User: A glutamine on one of the target's helices sits among several binder side chains. The target is an AtuA-like ferredoxin-fold domain-containing protein from a Caldilineaceae bacterium.

Target sequence: MKTNSSIILAEKAHCRFGDKGDTALFVLAPYDAADYDALAAVVTPSALREHFGGLSPAQITVTPCPQLGALVLVLRNSLGGGVTRSPALDLHGKTRSSYLLGMRVAWPTA

Starting minibinder, our first template: NHDAVDDDDAFDRLLHIMLEGLGGEDITRDDLENMSDDEFREFIVRIRVAQGYSEDEARADAAAVPENNLRVIRMVAIMFVDERDARRANQ

Here is the predicted structure of the unmutated complex.
């Protein structure tokens, strides 16, 4: 761990998963409200594409919703072929939330 | 049932406030889909006031929300109502 702290997202945030048709939706919120800006800075479309694999830029939207204290991640056209490239025994919400929360990010240190 | 950790209470509190702002537990998916943007911005005002903002700050914030962001917040509200309804169907 180094110039920034390399952490797993689950250490700083929690999320809820939902689906609408072939679209995955995650509501991602920090455990500590003071971490909102840091969370928004590290959870970028490019980081998500790298983590999930197989997604084009047009499929990913990250919408800051400070009114909810959360980031809303929309991954379009992602459920029919699998949102993840992990060992895909279960593509339902628990697995998908856990997969997102396993994302490694370069967390800004104080 | 334990997908979230310690801050599950904070998330559930925001969900509860959202549903109360939208007319309580009886609000439907169709209500949310048919709600005008102005009506939905009033819901956001109520959320911000509950979070400790003054009414003037809350109204300025809600008025400044871009239309695309309103659509995203509405999708989240619908997701929460669908989850509520799914839980009711299992009971």
């Amino acid at each position: 761990m180094k110039t920034n702290s390399s952490i797993i997202l689950a250490e700083k945030a929690h999320c809820r998963f939902g689906d609408k048709g072939d679209t995955a939706l995650f509501v991602l919120a920090p455990y500590d409200a003071a971490d909102y800006d840091a969370l928004a800075a590290v959870v970028t479309p490019s980081a998500l594409r790298e983590h999930f694999g197989g997604l084009s830029p047009a499929q990913i939207t990250v919408t800051p919703c400070p009114q909810l204290g959360a980031l809303v991640l929309v991954l379009r056209n992602s459920l029919g072929g699998g949102v993840t490239r992990s060992p895909a025994l279960d593509l339902h919400g628990k697995t998908r939330s856990s997969y997102l929360l396993g994302m490694r990010v370069a967390w800004p240190t104080a | 049932n334990h997908d979230a950790v310690d801050d599950d209470d904070a998330f559930d509190r925001l969900l509860h406030i959202m549903l109360e702002g939208l007319g309580g537990e009886d609000i439907t998916r169709d209500d949310l889909e048919n709600m005008s943007d102005d009506e939905f911005r009033e819901f956001i005002v109520r959320i911000r006031v509950a979070q400790g903002y003054s009414e003037d700050e809350a109204r300025a914030d809600a008025a400044a929300v871009p239309e695309n962001n309103l659509r995203v917040i509405r999708m989240v509200a619908i997701m929460f109502v669908d989850e509520r309804d799914a839980r009711r169907a299992n009971q």

Expert: That glutamine is the target's Gln67, beside the sheet covered by the binder's fifth helix. Every structure and binding effect here is computed, not measured.

User: The first candidate changes valine 5 to tyrosine and arginine 48 to histidine. The valine grazes target Tyr31; the arginine hydrogen-bonds to target Pro66's backbone and lies against Gln67. Does it hold on more tightly?

Expert: Seemingly not; its predicted grip loosens greatly, and no reliable pose emerges. Histidine may be too short to replace arginine, though either edit could be responsible.

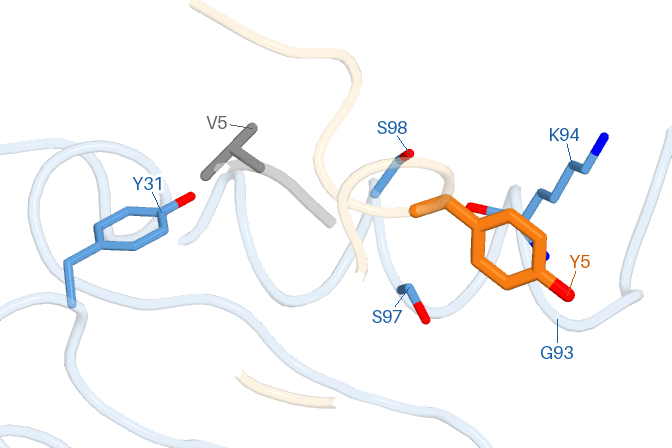
Valine 5 to tyrosine near target Tyr31, overlaid on the earlier pose, with old side chains gray, new ones orange and target residues blue. Throughout, dashed lines are the polar contacts of just the one model drawn; only those that persist from model to model count as bonds in the text.

User: Binder Gln51 hydrogen-bonds to target Gln67's backbone, and binder Val65 touches that residue. Do glutamine 51 to lysine and valine 65 to tryptophan cost any binding?

Expert: Yes, much predicted binding is lost, leaving no dependable pose. A lost hydrogen bond or crowding by tryptophan could explain it.

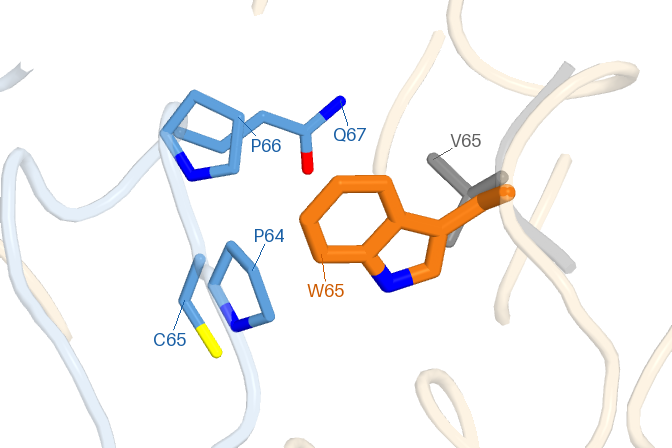
Valine 65 to tryptophan beside target Pro66 and Gln67.

User: Target Lys20 faces binder Arg29 and forms a salt bridge with binder Asp82. Claim: arginine 29 to glutamine with aspartate 82 to glutamate leaves binding about equal. True or false?

Expert: True, as predicted, and the template stays. Gln29 only brushes the lysine and Glu82 has no lasting contact, so relieved repulsion may offset the lost bridge.

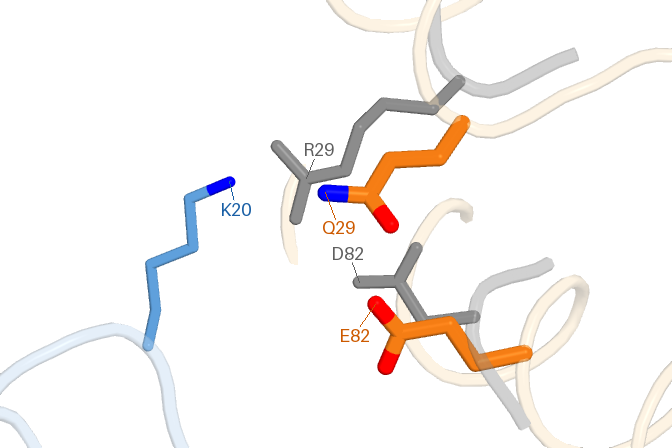
Arginine 29 to glutamine and aspartate 82 to glutamate around target Lys20.

User: What happens with valine 5 to leucine, by target Tyr31, and aspartate 61 to serine, where the aspartate hydrogen-bonds to target Gln67?

Expert: Predicted binding deteriorates. Leucine still just grazes Tyr31, while serine hardly reaches Gln67, making the missing hydrogen bond the likelier cause.

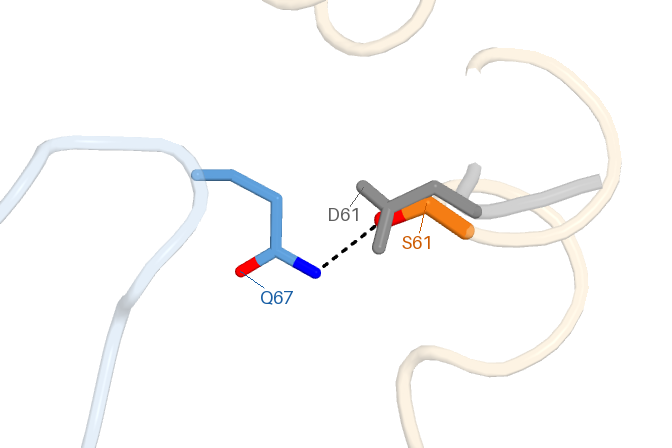
Aspartate 61 to serine beside target Gln67.

User: Take aspartate 3 to asparagine, glutamine 51 to asparagine and valine 72 to alanine. The aspartate has no stable contact, the glutamine bonds to target Gln67, and the valine meets target Thr63 and Val72. Does this retain, exceed or fall short of the template's binding?

Expert: It falls far short in prediction, without a trustworthy pose. Shortening two contact residues may cost both a hydrogen bond and packing.

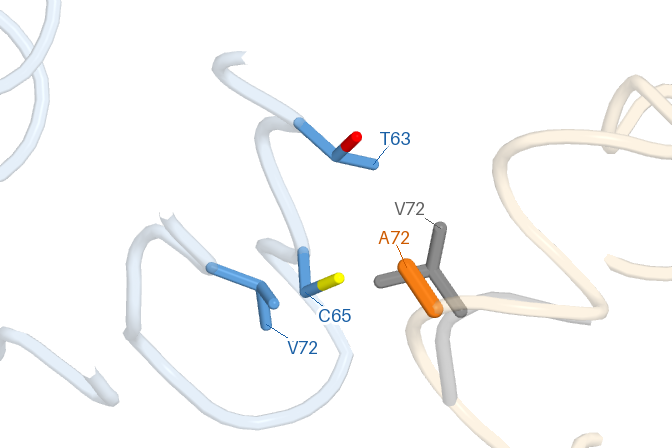
Valine 72 to alanine near target Thr63, Cys65 and Val72.

User: Do aspartate 12 to asparagine, which edits a residue skimming target Arg16, and arginine 29 to glutamate, opposite target Lys20, tighten the grip?

Expert: Seemingly yes, by prediction, and this becomes the template. Asn12 makes no steady contact, but Glu29 forms a salt bridge with Lys20. Turning repulsion into attraction is the probable benefit.

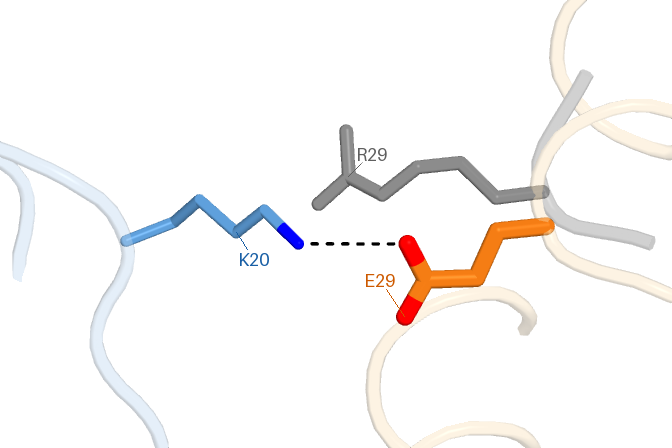
Arginine 29 to glutamate facing target Lys20.

User: Is there a cost to phenylalanine 11 to alanine, glutamate 42 to aspartate and alanine 50 to leucine? Only the phenylalanine touches the target, at Arg16.

Expert: Yes, predicted binding drops. Ala11 scarcely meets target His14, and binder Asp61 lets go of target Gln67. Alanine may leave too little to pack against the sheet.

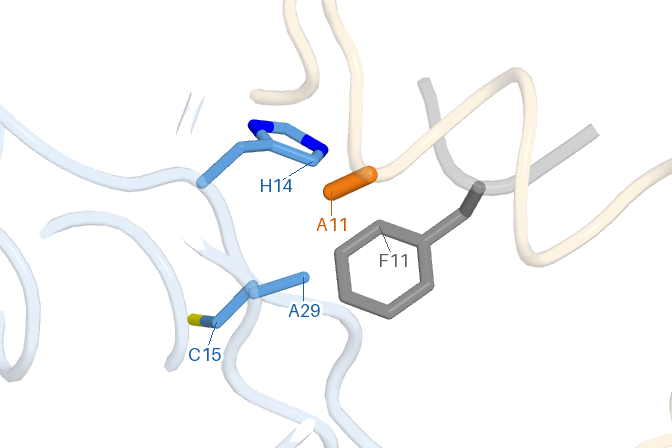
Phenylalanine 11 to alanine near target His14, with the old binder overlaid on the new pose.

User: Claim: leucine 14 to isoleucine with arginine 48 to tryptophan matches the template. The leucine lightly touches target His14, Val27, Ala29 and Leu68; the arginine holds Pro66 and Gln67. True?

Expert: False; predicted binding is far worse, with no convincing pose. A rigid ring probably cannot reproduce arginine's backbone bond, though isoleucine may contribute.

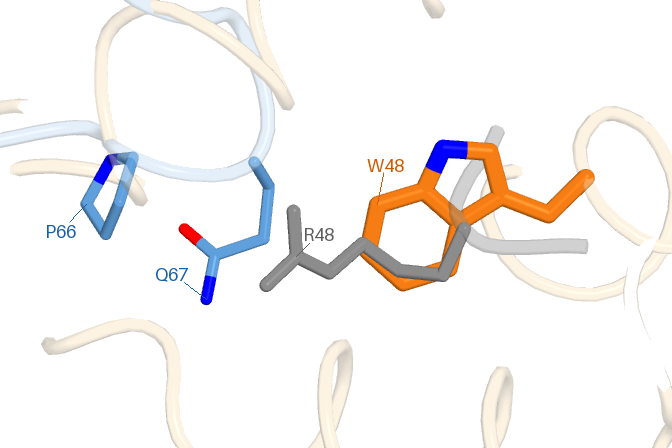
Arginine 48 to tryptophan by target Pro66 and Gln67, overlaid on the earlier pose.

User: What about arginine 48 to glutamate, at that same Pro66 contact, with aspartate 82 to lysine, at the bridge to target Lys20?

Expert: Predicted binding deteriorates sharply, and the pose is unresolved. Glutamate cannot donate a hydrogen bond to a backbone carbonyl, and lysine would likely repel Lys20.

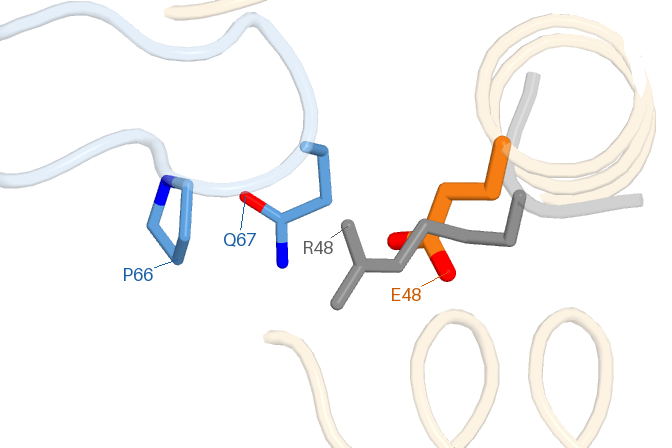
Arginine 48 to glutamate near target Pro66 and Gln67.

User: How does aspartate 8 to glutamate with arginine 48 to serine compare? The aspartate pairs with target Arg16, the arginine with Pro66 and Gln67.

Expert: It falls well short in the model. The binder docks differently, with Glu8 against target Ala58 and Ser48 out of contact, perhaps because an anchor is gone.

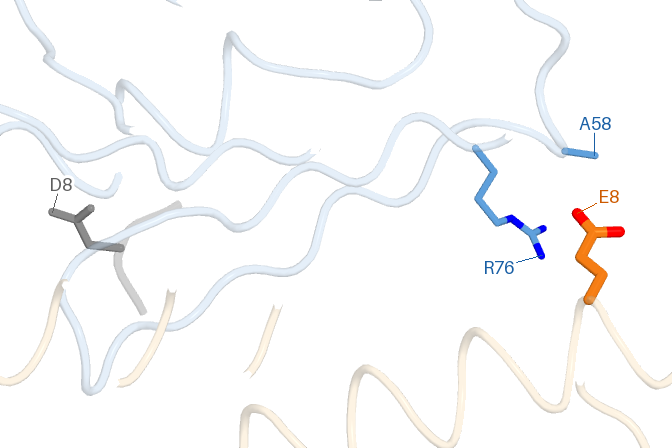
Aspartate 8 to glutamate near target Ala58 and Arg76, with the old binder overlaid on the new pose.

User: Neither old residue in leucine 32 to valine and alanine 64 to serine steadily touches the target. Is the hold tighter?

Expert: Seemingly yes; predicted binding improves, and both edits join the template. The new residues make no steady contact either, so the contacts don't explain it.

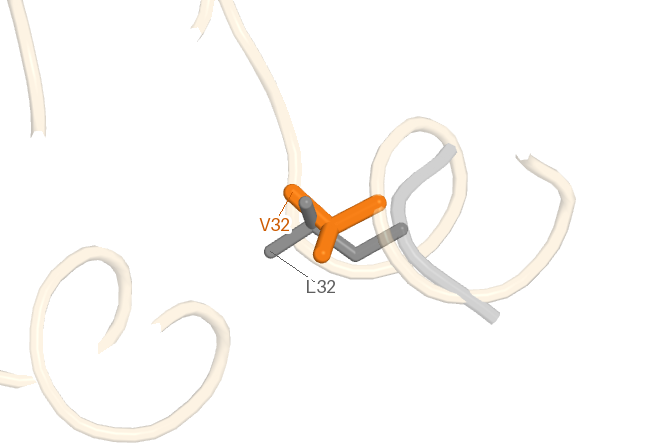
Leucine 32 to valine, with no target residue close enough to draw.

User: Do aspartate 3 to valine, arginine 48 to histidine and methionine 75 to glutamate cost anything? The aspartate is free, the arginine holds target Pro66 and Gln67, and the methionine rests on target Leu25.

Expert: Yes, the predicted loss is large. Val3 grazes target Ala10, and Glu75 trades Leu25 for a bridge to Lys20. His48 still touches Gln67 but lacks the backbone bond. Every replacement of Arg48 accompanies a steep drop, suggesting it matters, although none is tried alone.

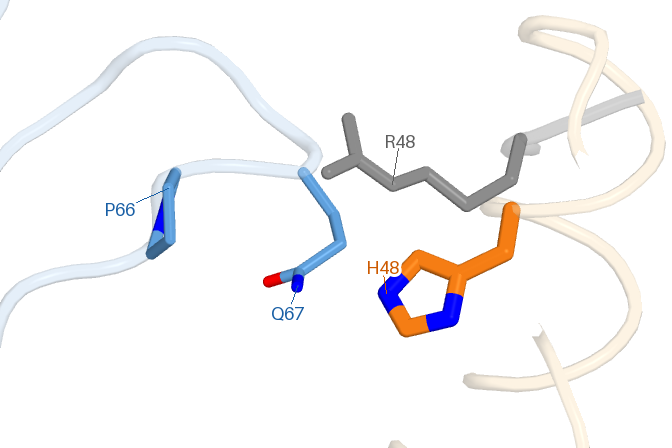
Arginine 48 to histidine beside target Pro66 and Gln67.

User: Claim: aspartate 9 to alanine with isoleucine 17 to arginine, both at positions without steady target contact, leaves binding level. True?

Expert: False; predicted binding is better, giving a new template. Neither new residue engages the target, but binder Met79 now reaches target Phe17, so the effect may be indirect.

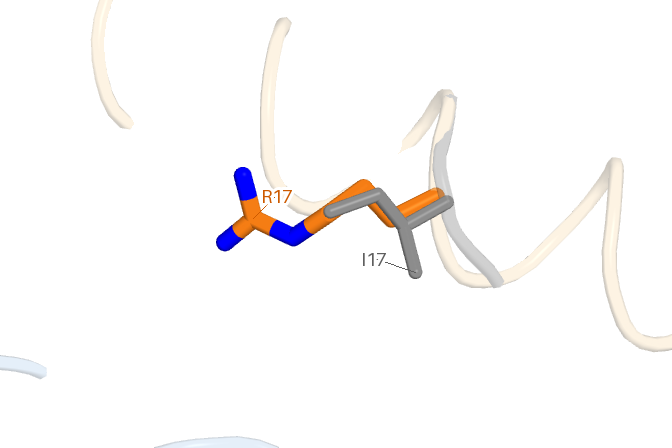
Isoleucine 17 to arginine, with no target residue near enough to show.

User: What follows from phenylalanine 11 to valine, against target Arg16, plus aspartate 38 to alanine, clear of the target?

Expert: Predicted binding deteriorates badly. Val11 meets target His14 and Arg16, but the pose shifts. Binder Asp7, Asp8 and Ala10 lose their hold on target His14, Arg16 and Tyr31, which may account for it.

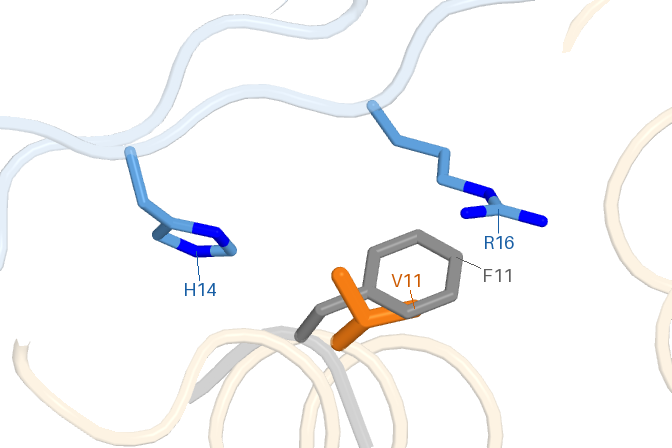
Phenylalanine 11 to valine by target His14 and Arg16.

User: Now alanine 10 to proline, phenylalanine 11 to valine and asparagine 69 to threonine. The alanine touches target His14 and Tyr31, the phenylalanine Arg16, and the asparagine Thr63. Does this retain, exceed or fall short?

Expert: It exceeds the template in prediction and replaces it. Pro10 adds target Pro30, and Thr69 keeps Thr63. Val11 hydrogen-bonds through its backbone to target His14 and packs against Arg16, Val27 and Ala29. Binder Asn12 now bonds to Arg16, while Asp8's bridge goes. Since valine also appears in the previous candidate, its value seems to depend on context; proline may set the start of the first helix so that valine fits.

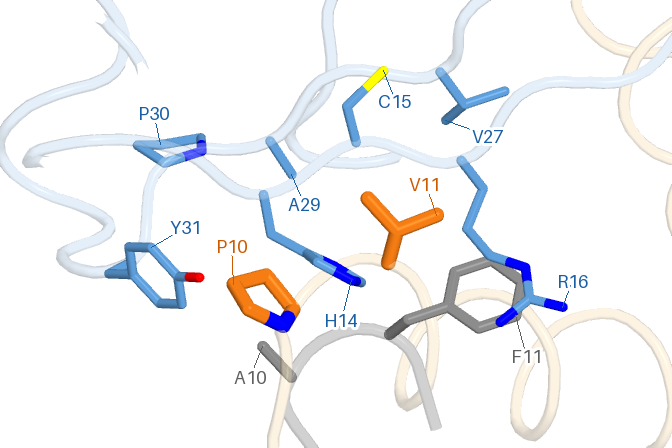
Alanine 10 to proline and phenylalanine 11 to valine among target His14, Arg16, Pro30 and Tyr31.

User: Do proline 10 to lysine and valine 72 to methionine grip harder? The proline lies on target His14, Pro30 and Tyr31, the valine on target Thr63 and Val72.

Expert: Seemingly not; the predicted grip is far looser, with no credible pose. Lysine lacks proline's rigidity, and methionine may overfill the valine's space.

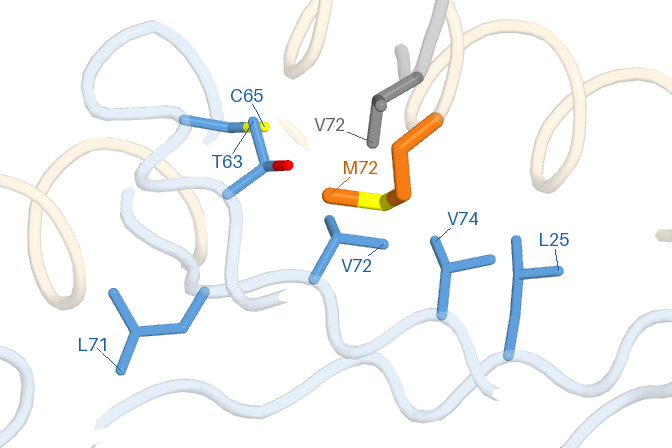
Valine 72 to methionine near target Thr63 and Val72, overlaid on the earlier pose.

User: Binder Asn12 hydrogen-bonds to target Arg16, which binder Phe80 skims. Do asparagine 12 to serine and phenylalanine 80 to aspartate carry a cost?

Expert: Yes, a heavy predicted one. Asp80 forms a bridge to Arg16, but Ser12 hardly reaches it and the pose moves. Binder Pro10 leaves target Pro30 and Tyr31, and binder Val11 loses its backbone bond, apparently outweighing the new charge pair.

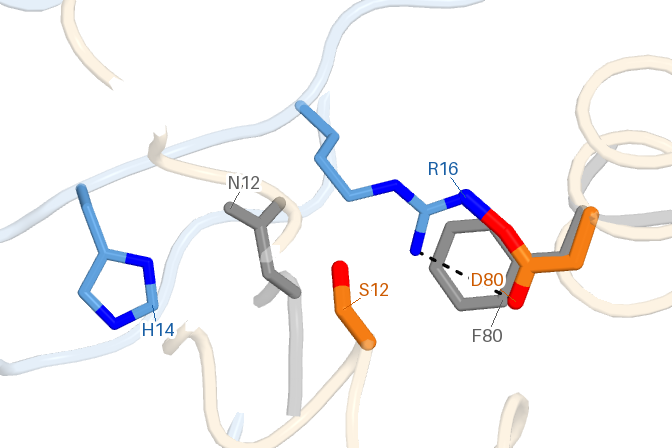
Asparagine 12 to serine and phenylalanine 80 to aspartate near target His14 and Arg16.

User: Claim: isoleucine 47 to threonine, methionine 79 to glutamate and glutamate 83 to methionine together leave binding about equal. The isoleucine brushes target Gln67 and Leu68, the methionine covers Arg16 through Gly18, Leu25 and Val27, and the glutamate bridges to Arg16. True?

Expert: True, in prediction; the template stands. Thr47 brushes Gln67, Glu79 keeps Gly18 and Leu25, and Met83 lies against Arg16. Binder Phe43 gains target Leu68, so redistributed packing may compensate for the losses.

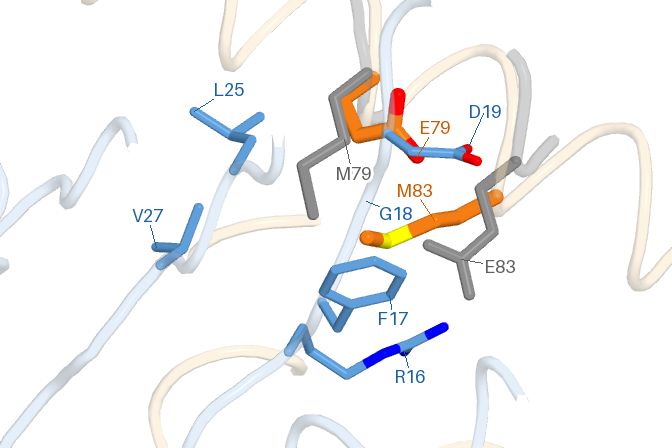
Methionine 79 to glutamate and glutamate 83 to methionine over target Arg16, Gly18 and Leu25.

User: What happens with proline 10 to isoleucine, isoleucine 44 to glutamine and methionine 75 to valine? The proline contacts target His14, Pro30 and Tyr31, the isoleucine Gln67, and the methionine Leu25.

Expert: Predicted binding deteriorates steeply, with no settled pose. Three packing contacts are altered together, so none can be singled out.

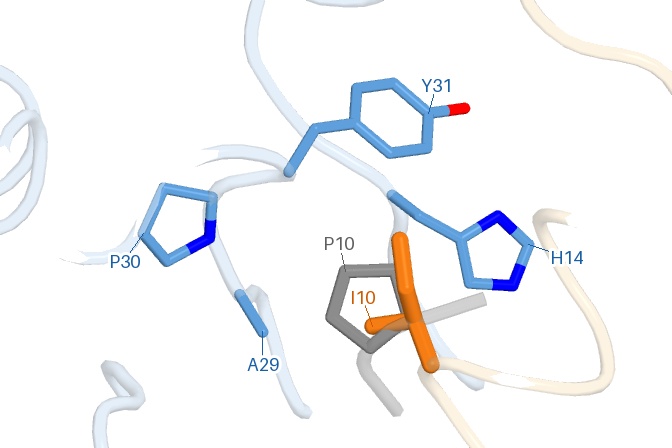
Proline 10 to isoleucine near target His14, Pro30 and Tyr31, shown close up.

User: Which design is best overall, and what does this target want?

Expert: The candidate that introduces Pro10, Val11 and Thr69, predicted to bind far better than the start. It also carries Ala9, Asn12, Arg17, Glu29, Val32 and Ser64.

Final sequence: NHDAVDDDAPVNRLLHRMLEGLGGEDITEDDVENMSDDEFREFIVRIRVAQGYSEDEARADAASVPENTLRVIRMVAIMFVDERDARRANQ

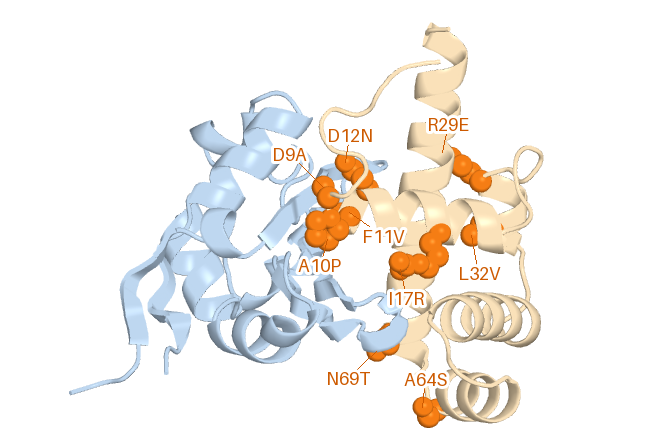
The whole final complex, with the target pale blue, the binder pale orange and side chains differing from the start as orange spheres.

The predictions favor surrounding target Gln67 with binder Arg48, the hydrogen-bonding Gln51 and Asp61, and the nonpolar Ile44 and Val65. On the sheet, they favor compact Pro10 and Val11 together near target His14, with binder Asn12 bonding to target Arg16. Binder Val72 and Met75 supply hydrophobic packing, and an acid at binder position 29 suits target Lys20. Binder positions 79 and 83 tolerate exchanging their side chains.

Because edits come in groups, individual credit remains uncertain. Still, the predictions argue against replacing Arg48 or Pro10, shortening the polar partners of target Gln67, resizing binder Val72, or gaining a salt bridge at the expense of existing packing.